# Designing an antibody Fv against a NIPSNAP family protein

The target was a NIPSNAP family containing protein from an Actinomycetes bacterium.

Target sequence (residues written without a prefix): MKTTQLRRYEIQPGAMDAFVEWFSGPLVTARTAHGFHPESAFVDSRENLFFWVVSHEGAEDEFLAAEKIYEESAERALAFESYPGTITAKQASIVRPIPV

Starting Fv (heavy chain H: and light chain L:, each numbered sequentially): VH: EVQLQQSGPELVQPGASVKISCKTSGYSYILEIIHWVKQSHGKSLEWIGGIDMEDGYTSYKQSFKDKATLTVDKSSSTAYMELNSLTSEDSAVYYCATNGGAYWGQGTLVTVSA VL: DILLTQSPAILSVSPGERVSFSCRASQSIEEYLHWFQQRINGSPRLLIEYATRLQSGIPSRFSGSGSGTDFTLTINSVESEDIADYYCQQPYAGPLTFGSGTKLEIK

Here is the predicted structure of the unmutated complex.
Amino acid sequence: MKTTQLRRYEIQPGAMDAFVEWFSGPLVTARTAHGFHPESAFVDSRENLFFWVVSHEGAEDEFLAAEKIYEESAERALAFESYPGTITAKQASIVRPIPV
Amino acid sequence: EVQLQQSGPELVQPGASVKISCKTSGYSYILEIIHWVKQSHGKSLEWIGGIDMEDGYTSYKQSFKDKATLTVDKSSSTAYMELNSLTSEDSAVYYCATNGGAYWGQGTLVTVSA
Amino acid sequence: DILLTQSPAILSVSPGERVSFSCRASQSIEEYLHWFQQRINGSPRLLIEYATRLQSGIPSRFSGSGSGTDFTLTINSVESEDIADYYCQQPYAGPLTFGSGTKLEIK
């Protein structure tokens, strides 16, 4: 059983390249060290939006517990040392993938 | 519905510090970034800084870096702003607001009296 | 810092008149401009985001236009409840900045 989360970020204009560099390196490294799997990621350059889908084995309560451990972790702290500070808004929701 | 509830008015002496709270509630999918805004009597709005309620990342207007300290208590969904070394120029109404300004607190009046 | 210049400082109109508020940015901010209303003793209230997007719950008599450096808020038929100060604000670049405001009065 796998829990999936959709995340939507607004990114400061002109900052998307710096954000994507940080996301694909440090952030993904820290997330994967805690069992989080990036499923997909998308940039809307015209609207300065970034979307990504992340999953973790287990039910929703296991996902949330793993997320709390990750948030307090040394791996996350290390990743955020280089965070460029470019997210201006964010939303997250637990989602159910459908076959298409 | 989203609500931002600020702590009550403060009457303080010069040189003191004050800590204003902003309790957030009523949202399910929005991971808030909370901004703090100063409005002196009869004057425009001035951005102080912002804090990400999920990860605690802060940004400040340069003129407020040594004046204001933003913190978050994630377990209580409460943002805080501490103002130090108060002078009469710090007398103002202080607001917290969500990113983009969709929701605002009711404001906290800070009065610094000689 | 991006300077937002609002003009005029005061608008005096009669109920039912059309009124327009001007906001000019010191550099291009694309569509990244928000408009706020602040009634006496009230908190700011978001009217328009991203220059043209009317917020849910805001009467349709309010509209926004412009991009780049020149932006306009319009009330097509002023009502007495519209007596307030009006501010523009840019989220394009830090530090975030507000205009000095335009006061709307009823004659």
């Amino acid at each position: 059983m796998k829990t999936t989360q959709l995340r939507r970020y607004e990114i400061q204009p002109g900052a998307m390249d710096a954000f994507v560099e940080w996301f694909s390196g440090p952030l993904v490294t820290a997330r994967t060290a805690h069992g989080f799997h990036p499923e997909s990621a998308f940039v809307d350059s015209r609207e300065n939006l970034f979307f990504w889908v992340v999953s973790h084995e287990g039910a929703e309560d296991e996902f949330l517990a793993a997320e709390k451990i990750y948030e307090e972790s040394a791996e996350r702290a290390l990743a955020f040392e280089s965070y460029p500070g470019t997210i201006t808004a964010k939303q997250a929701s637990i989602v159910r993938p459908i076959p298409v | 519905e989203v609500q931002l509830q600020q702590s009550g008015p403060e009457l303080v002496q010069p040189g003191a510090s004050v800590k204003i709270s902003c309790k957030t509630s009523g949202y399910s999918y929005i991971l808030e970034i909370i901004h703090w805004v100063k409005q002196s009597h009869g004057k425009s709005l001035e951005w102080i800084g912002g804090i990400d309620m999920e990860d605690g990342y802060t940004s400040y207007k340069q003129s407020f870096k040594d004046k204001a300290t933003l913190t978050v208590d994630k377990s209580s969904s409460t943002a805080y702003m501490e103002l130090n070394s108060l002078t009469s120029e710090d007398s103002a109404v202080y607001y917290c607001a969500t990113n983009g300004g969709a929701y605002w607190g009711q404001g906290t009046l800070v009065t610094v009296s000689a | 810092d991006i300077l937002l210049t609002q003009s005029p400082a005061i608008l005096s109109v009669s109920p039912g008149e059309r009124v327009s508020f001007s906001c000019r940015a010191s550099q291009s901010i694309e569509e990244y401009l928000h408009w706020f209303q602040q009634r006496i003793n009230g908190s700011p209230r978001l009217l328009i985001e991203y220059a043209t997007r009317l917020q849910s719950g805001i009467p349709s008599r309010f509209s926004g236009s412009g991009s780049g450096t020149d932006f306009t808020l319009t009330i097509n038929s002023v009502e007495s409840e519209d007596i307030a100060d009006y501010y523009c604000q840019q989220p394009y670049a830090g530090p975030l900045t507000f205009g000095s405001g335009t006061k709307l009065e009823i004659k």

All structures and binding effects described here were computed, and none was measured.

## Trial 1

L:Y32->I, in CDR-L1, was predicted to reduce affinity compared with the starting design, the first template. The tyrosine had rested against P13 and hydrogen-bonded to N48, whereas the variant could not be placed reliably. Isoleucine has neither a ring to lay against proline nor a hydroxyl, which probably explained the loss. The template was kept.

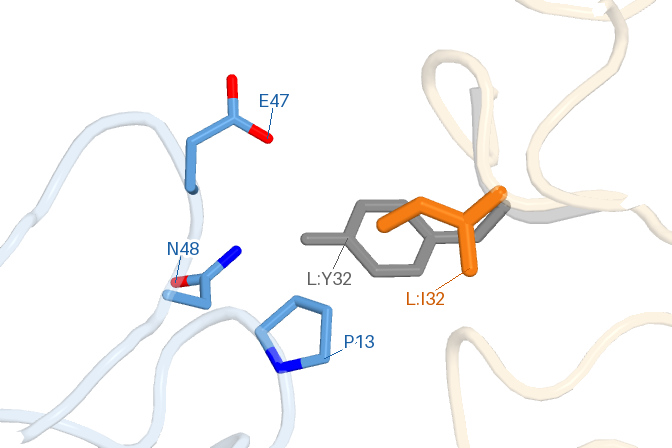
L:Y32->I near P13, E47 and N48, with the variant laid onto the earlier pose, the old side chain gray, the new one orange and target residues blue. Throughout, dashed lines are the polar contacts of just the one model drawn; the description keeps to bonds found in a majority of the models.

## Trial 2

Computationally, the binder carrying H:G100->R in CDR-H3 and L:G94->P in CDR-L3 bound more favorably than the template. H:G100 had made no lasting contact, but arginine formed a salt bridge with E10. Proline settled against Q12, which glycine had only grazed.

Elsewhere, the backbone hydrogen bonds from H:Y29 to A92 and from H:L31 to K90 disappeared, as did the packing of H:E54 against K90. The new contacts apparently outweighed these losses, though neither replacement could be credited alone. This variant became the template.

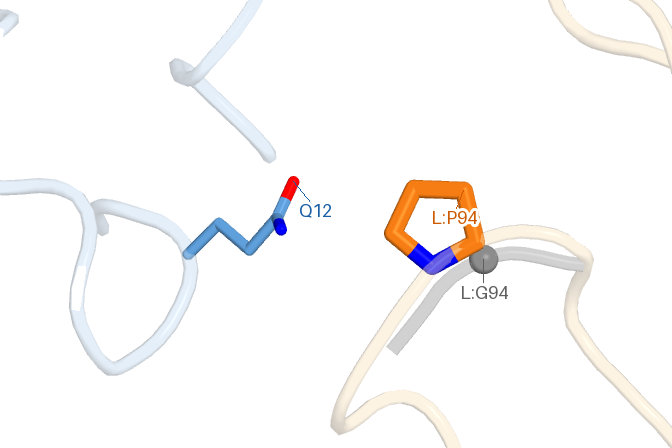
L:G94->P beside Q12.

## Trial 3

Put simply, H:I33->W in CDR-H1 with H:N99->T in CDR-H3 made the modelled binder stick far less tightly. H:I33 had lightly brushed I87, T88 and A89, and H:N99 had lain against A89. The variant had no dependable pose. Tryptophan may have been too bulky so close to the target's strand, although threonine could also have contributed. Both were dropped.

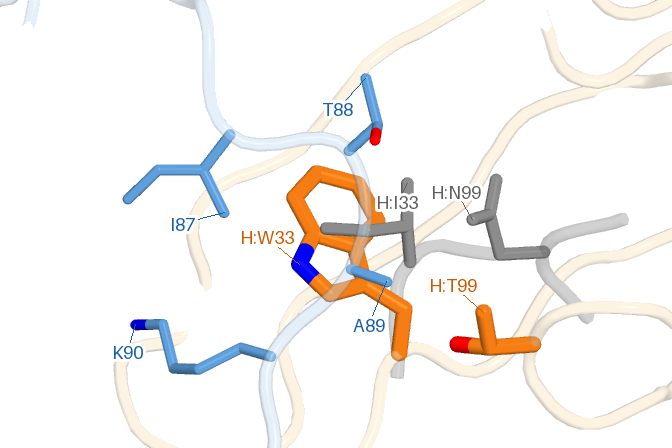
H:I33->W and H:N99->T with I87, T88, A89 and K90.

## Trial 4

H:E54->P in CDR-H2 with L:Y50->A in CDR-L2 was predicted to reduce affinity sharply. H:E54 had formed salt bridges with R7 and K90, despite the nearby like charges of E67 and E71, and L:Y50 had hydrogen-bonded to E10. No convincing complex emerged. Neither new side chain could supply those polar interactions, and proline may also have distorted the loop. The template stood.

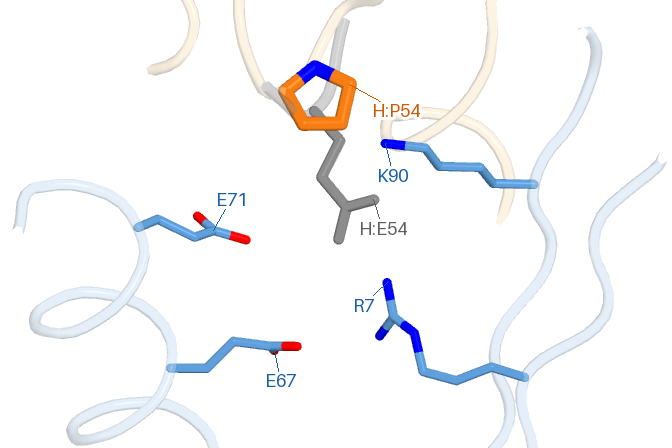
H:E54->P with R7, E67, E71 and K90.

## Trial 5

In the computation, the binder carrying H:L31->K in CDR-H1 and L:Y32->E bound less favorably than the template. Leucine had lain along K90, Q91 and A92. Lysine kept K90 and A92 and formed a backbone hydrogen bond with K90, while H:I30 picked up Q91.

Glutamate at L:32 lost the bond to N48 and scarcely reached P13. In light of trial 1, losing this tyrosine was a plausible cause. Neither replacement was kept.

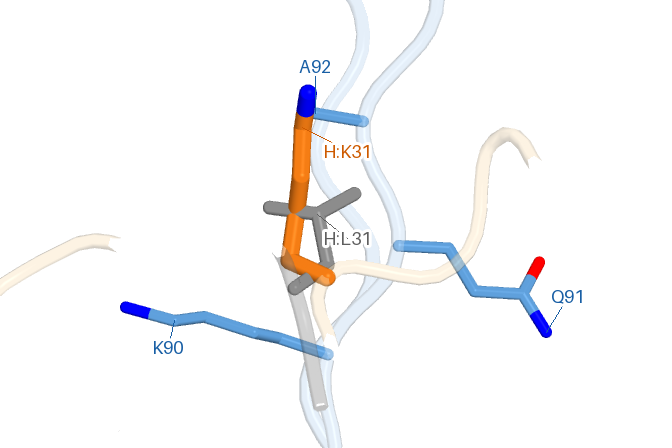
H:L31->K with K90, Q91 and A92.

## Trial 6

With H:L31->E, H:I33->V, H:N99->H and, in CDR-L2, L:R53->K, the binder was expected to stick about as tightly as before. The pose shifted. H:E31 exchanged leucine's packing for a backbone hydrogen bond with K90. H:V33 sat against T88 and bonded to it backbone to backbone, and H:H99 contacted T88 where asparagine had contacted A89. L:K53 lost arginine's salt bridge with E47.

Elsewhere, H:I30 gained Q91, H:E54 moved clear of E67, and L:Y50 lost its bond to E10. Gains and losses seemed to cancel, and the template was unchanged.

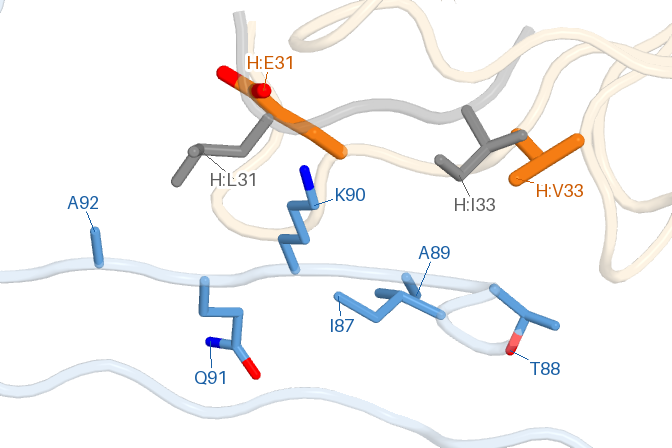
H:L31->E and H:I33->V with I87, T88, A89, K90, Q91 and A92.

## Trial 7

H:Y57->S, in CDR-H2, was predicted to reduce affinity greatly. Tyrosine had covered Y83 and G85 in a target loop, whereas serine made only glancing contact with Y83. Glycine leaves the backbone exposed for a flat ring to lie against, and serine was presumably too small to fill that space. Since this replacement came alone, it showed the value of the tyrosine directly. The template was retained.

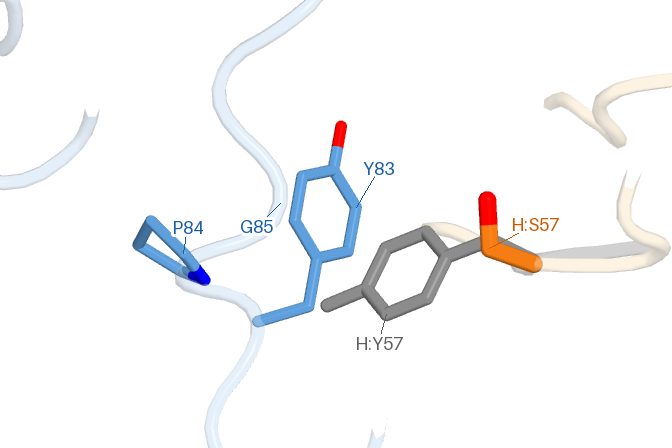
H:Y57->S with Y83, P84 and G85.

## Trial 8

Computationally, the binder carrying H:I33->T, L:Y32->D, L:Y50->F and, in CDR-L3, L:Y92->V bound much less favorably than the template. Its position on the target was uncertain. The replacements removed the hydroxyls that had bonded L:Y32 to N48 and L:Y50 to E10, along with the rings of L:Y32 and L:Y92 that had met P13. These losses seemed likelier causes than altering the lightly engaged H:I33, but their effects could not be separated. All were discarded.

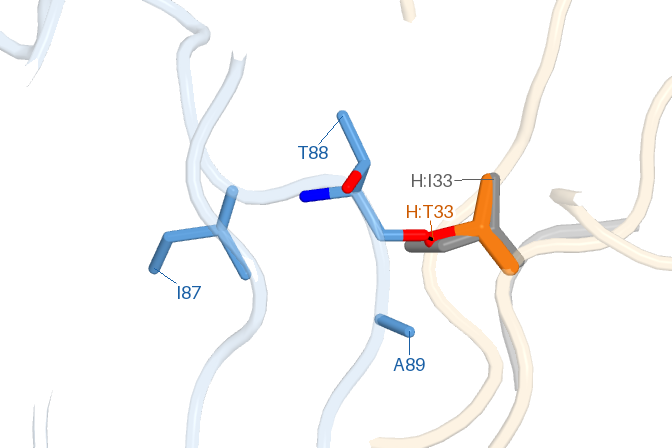
H:I33->T with I87, T88 and A89.

## Trial 9

H:D55->N, in CDR-H2, made the binder stick more tightly in the model. Aspartate had contacted F80, formed a salt bridge with K90 and made a backbone hydrogen bond to R76. Asparagine kept only the F80 contact, while L:Y92 gained a backbone hydrogen bond to Q12.

The local contacts did not explain the improvement. Possibly a neutral amide was easier to bury beside F80, especially with H:D52 and H:E54 already offering negative charge to K90. This variant became the template.

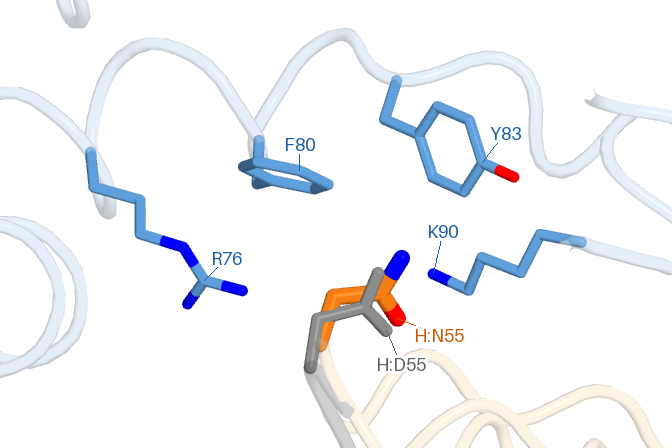
H:D55->N with R76, F80, Y83 and K90.

## Trial 10

The combination of H:L31->M, H:N99->A, L:Y32->H and L:Y92->L was predicted to weaken binding greatly. In the template, H:L31 had lain along K90 to A92, and H:N99 had skimmed T88 and A89. Both tyrosines had contacted P13, with L:Y32 also bonding to N48 and L:Y92, through the backbone, to Q12. The variant yielded no trustworthy pose. Disturbing both partners of P13 may have been costly, but no replacement was isolated. None was carried forward.

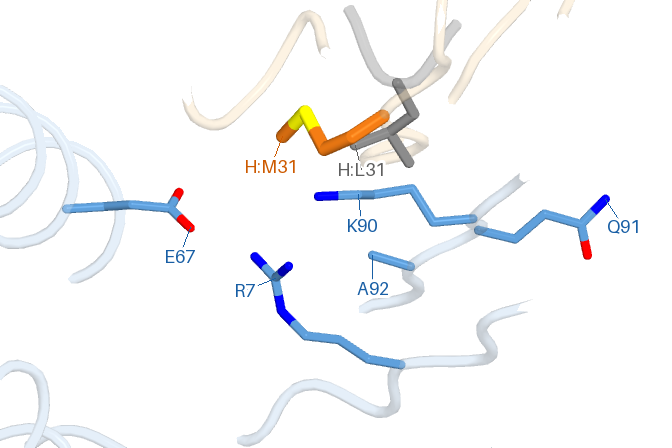
H:L31->M with R7, E67, K90, Q91 and A92.

## Trial 11

By computation, the binder carrying L:Y50->T and L:Y92->I bound far less favorably than the template. Isoleucine preserved both the P13 contact and the backbone hydrogen bond to Q12. Threonine, much shorter than tyrosine, lost the bond to E10 and found no stable partner.

This pointed toward L:50, although trial 6 had lost the same bond with no net penalty, so the ring itself may have mattered too. The template stayed.

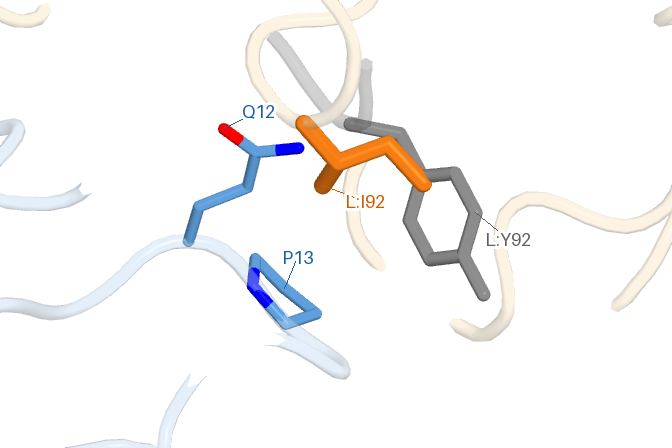
L:Y92->I with Q12 and P13.

## Trial 12

Put simply, H:I30->T and H:E32->Y in CDR-H1, with H:N99->D and H:R100->K in CDR-H3, were expected to make the binder stick more tightly. Neither CDR-H1 position touched the target consistently, before or after. H:D99 nestled against A89, which asparagine had only skimmed. H:K100 kept the salt bridge with E10 and also packed against that residue.

A closer fit of CDR-H3 was the visible explanation, though indirect effects from CDR-H1 remained possible. All four replacements entered the template.

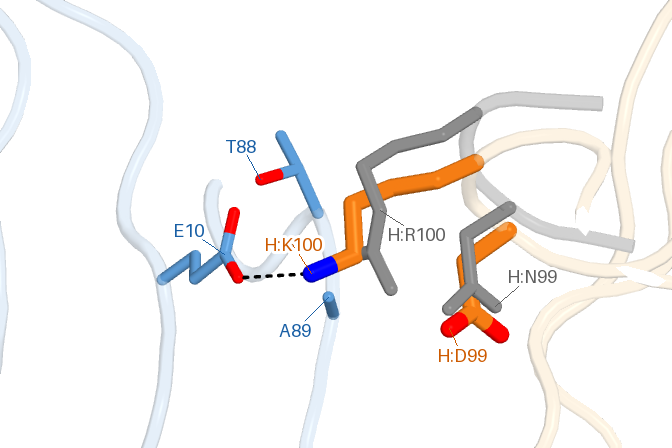
H:R100->K and H:N99->D with E10, T88 and A89.

## Trial 13

H:E54->Q, H:N55->Y, L:Y32->S and L:R53->Y together were predicted to reduce affinity severely. No binding arrangement could be assigned with confidence. Glutamine removed the charge that had paired H:E54 with R7 and K90, and tyrosine added bulk where H:N55 had met F80. Serine gave up the ring beside P13, and L:Y53 could not replace the salt bridge with E47. Several of these changes could have contributed, and the template was kept.

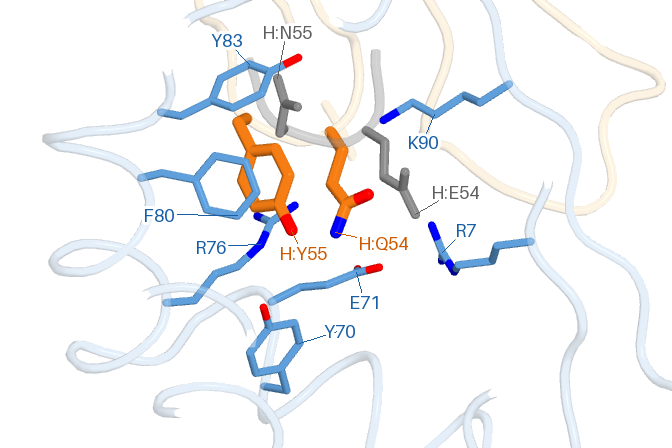
H:E54->Q and H:N55->Y with R7, Y70, E71, R76, F80, Y83 and K90, the variant laid onto the earlier pose.

## Trial 14

Computationally, the binder carrying L:R53->K alone bound comparably to the template. Arginine had formed a salt bridge with E47, whereas the shorter lysine made no persistent contact. The bridge therefore seemed to contribute little, as is common when water competes for both charges. The template kept its arginine.

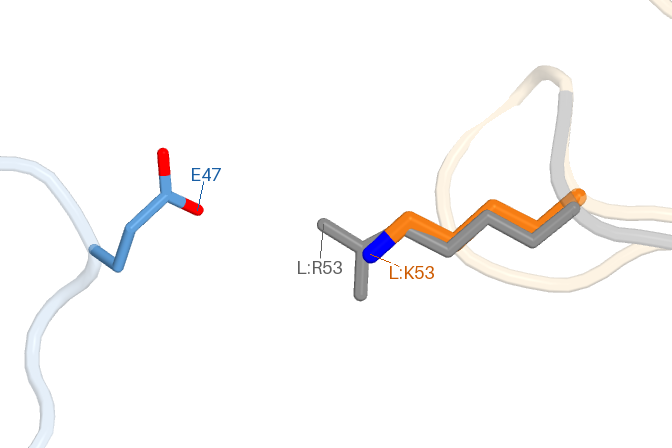
L:R53->K with E47.

## Trial 15

H:L31->V with H:K100->R made the modelled binder stick less tightly. Valine lost leucine's contacts with Q91 and A92. Arginine preserved the salt bridge with E10 but not lysine's additional packing, and H:E54 no longer packed against K90. The charge pairing at H:100 thus survived while the fit loosened, which probably accounted for the decline. Neither replacement was adopted.

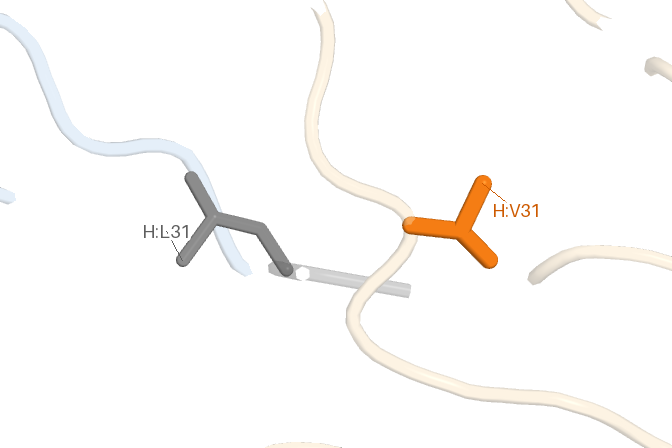
H:L31->V, with the old binder laid onto the new pose and no target residue close enough to draw.

## Trial 16

H:L31->F, H:Y57->F, L:Y32->K and L:Y92->V together were predicted to reduce affinity greatly. The pose shifted. H:F57 still covered Y83 and G85, and L:V92 still met P13. However, H:F31 lost Q91 and A92 and only grazed K90, while L:K32 lost P13 and hardly reached N48. H:E54 and H:K100 also lost their packing against K90 and E10, respectively. The contacts implicated H:31 and L:32 without proving either responsible. The template stood.

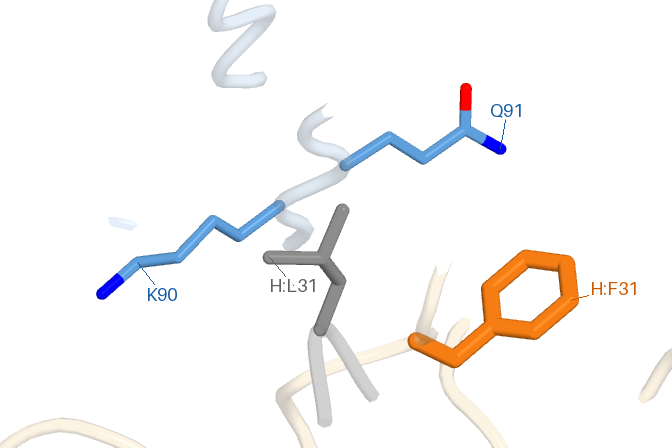
H:L31->F with K90 and Q91, the old binder laid onto the new pose.

## The final design

The best design came from trial 12 and carried H:I30->T, H:E32->Y, H:D55->N, H:N99->D, H:G100->K and L:G94->P relative to the start. It was predicted to bind far better than the starting Fv, with a confidently modelled interface.

Final sequence: VH: EVQLQQSGPELVQPGASVKISCKTSGYSYTLYIIHWVKQSHGKSLEWIGGIDMENGYTSYKQSFKDKATLTVDKSSSTAYMELNSLTSEDSAVYYCATDKGAYWGQGTLVTVSA VL: DILLTQSPAILSVSPGERVSFSCRASQSIEEYLHWFQQRINGSPRLLIEYATRLQSGIPSRFSGSGSGTDFTLTINSVESEDIADYYCQQPYAPPLTFGSGTKLEIK

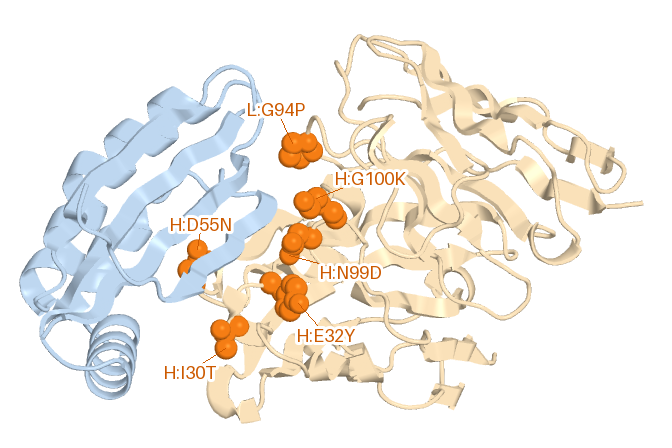
The whole final complex, with the target pale blue, the binder pale orange and side chains that differ from the start as orange spheres.

## What this target wants from a binder

The predictions favored large aromatic side chains against the target's loops. The clearest cases were H:Y57 over Y83 and G85, and L:Y32 against P13 and N48. Every variant lacking L:Y32 or L:Y50, a partner of E10, fared worse, although L:50 was never changed alone.

The favored designs also matched charge at particular sites: H:D52 and H:E54 toward K90, H:E54 toward R7, and a positive H:100, perhaps best as lysine, toward E10. Not every salt bridge helped. Neutral asparagine was preferred to aspartate at H:55 beside F80, and the bridge from L:R53 to E47 appeared dispensable.

Close packing completed the interface, with H:L31 on Q91 and A92, H:I33 on T88, H:D99 on A89, L:Y92 on P13 and L:P94 on Q12, though these were only tested in combinations. The predictions argued against shrinking H:Y57 or replacing L:Y32 and, less certainly, against shortening L:Y50, removing the charge at H:54 or adding bulk at H:33.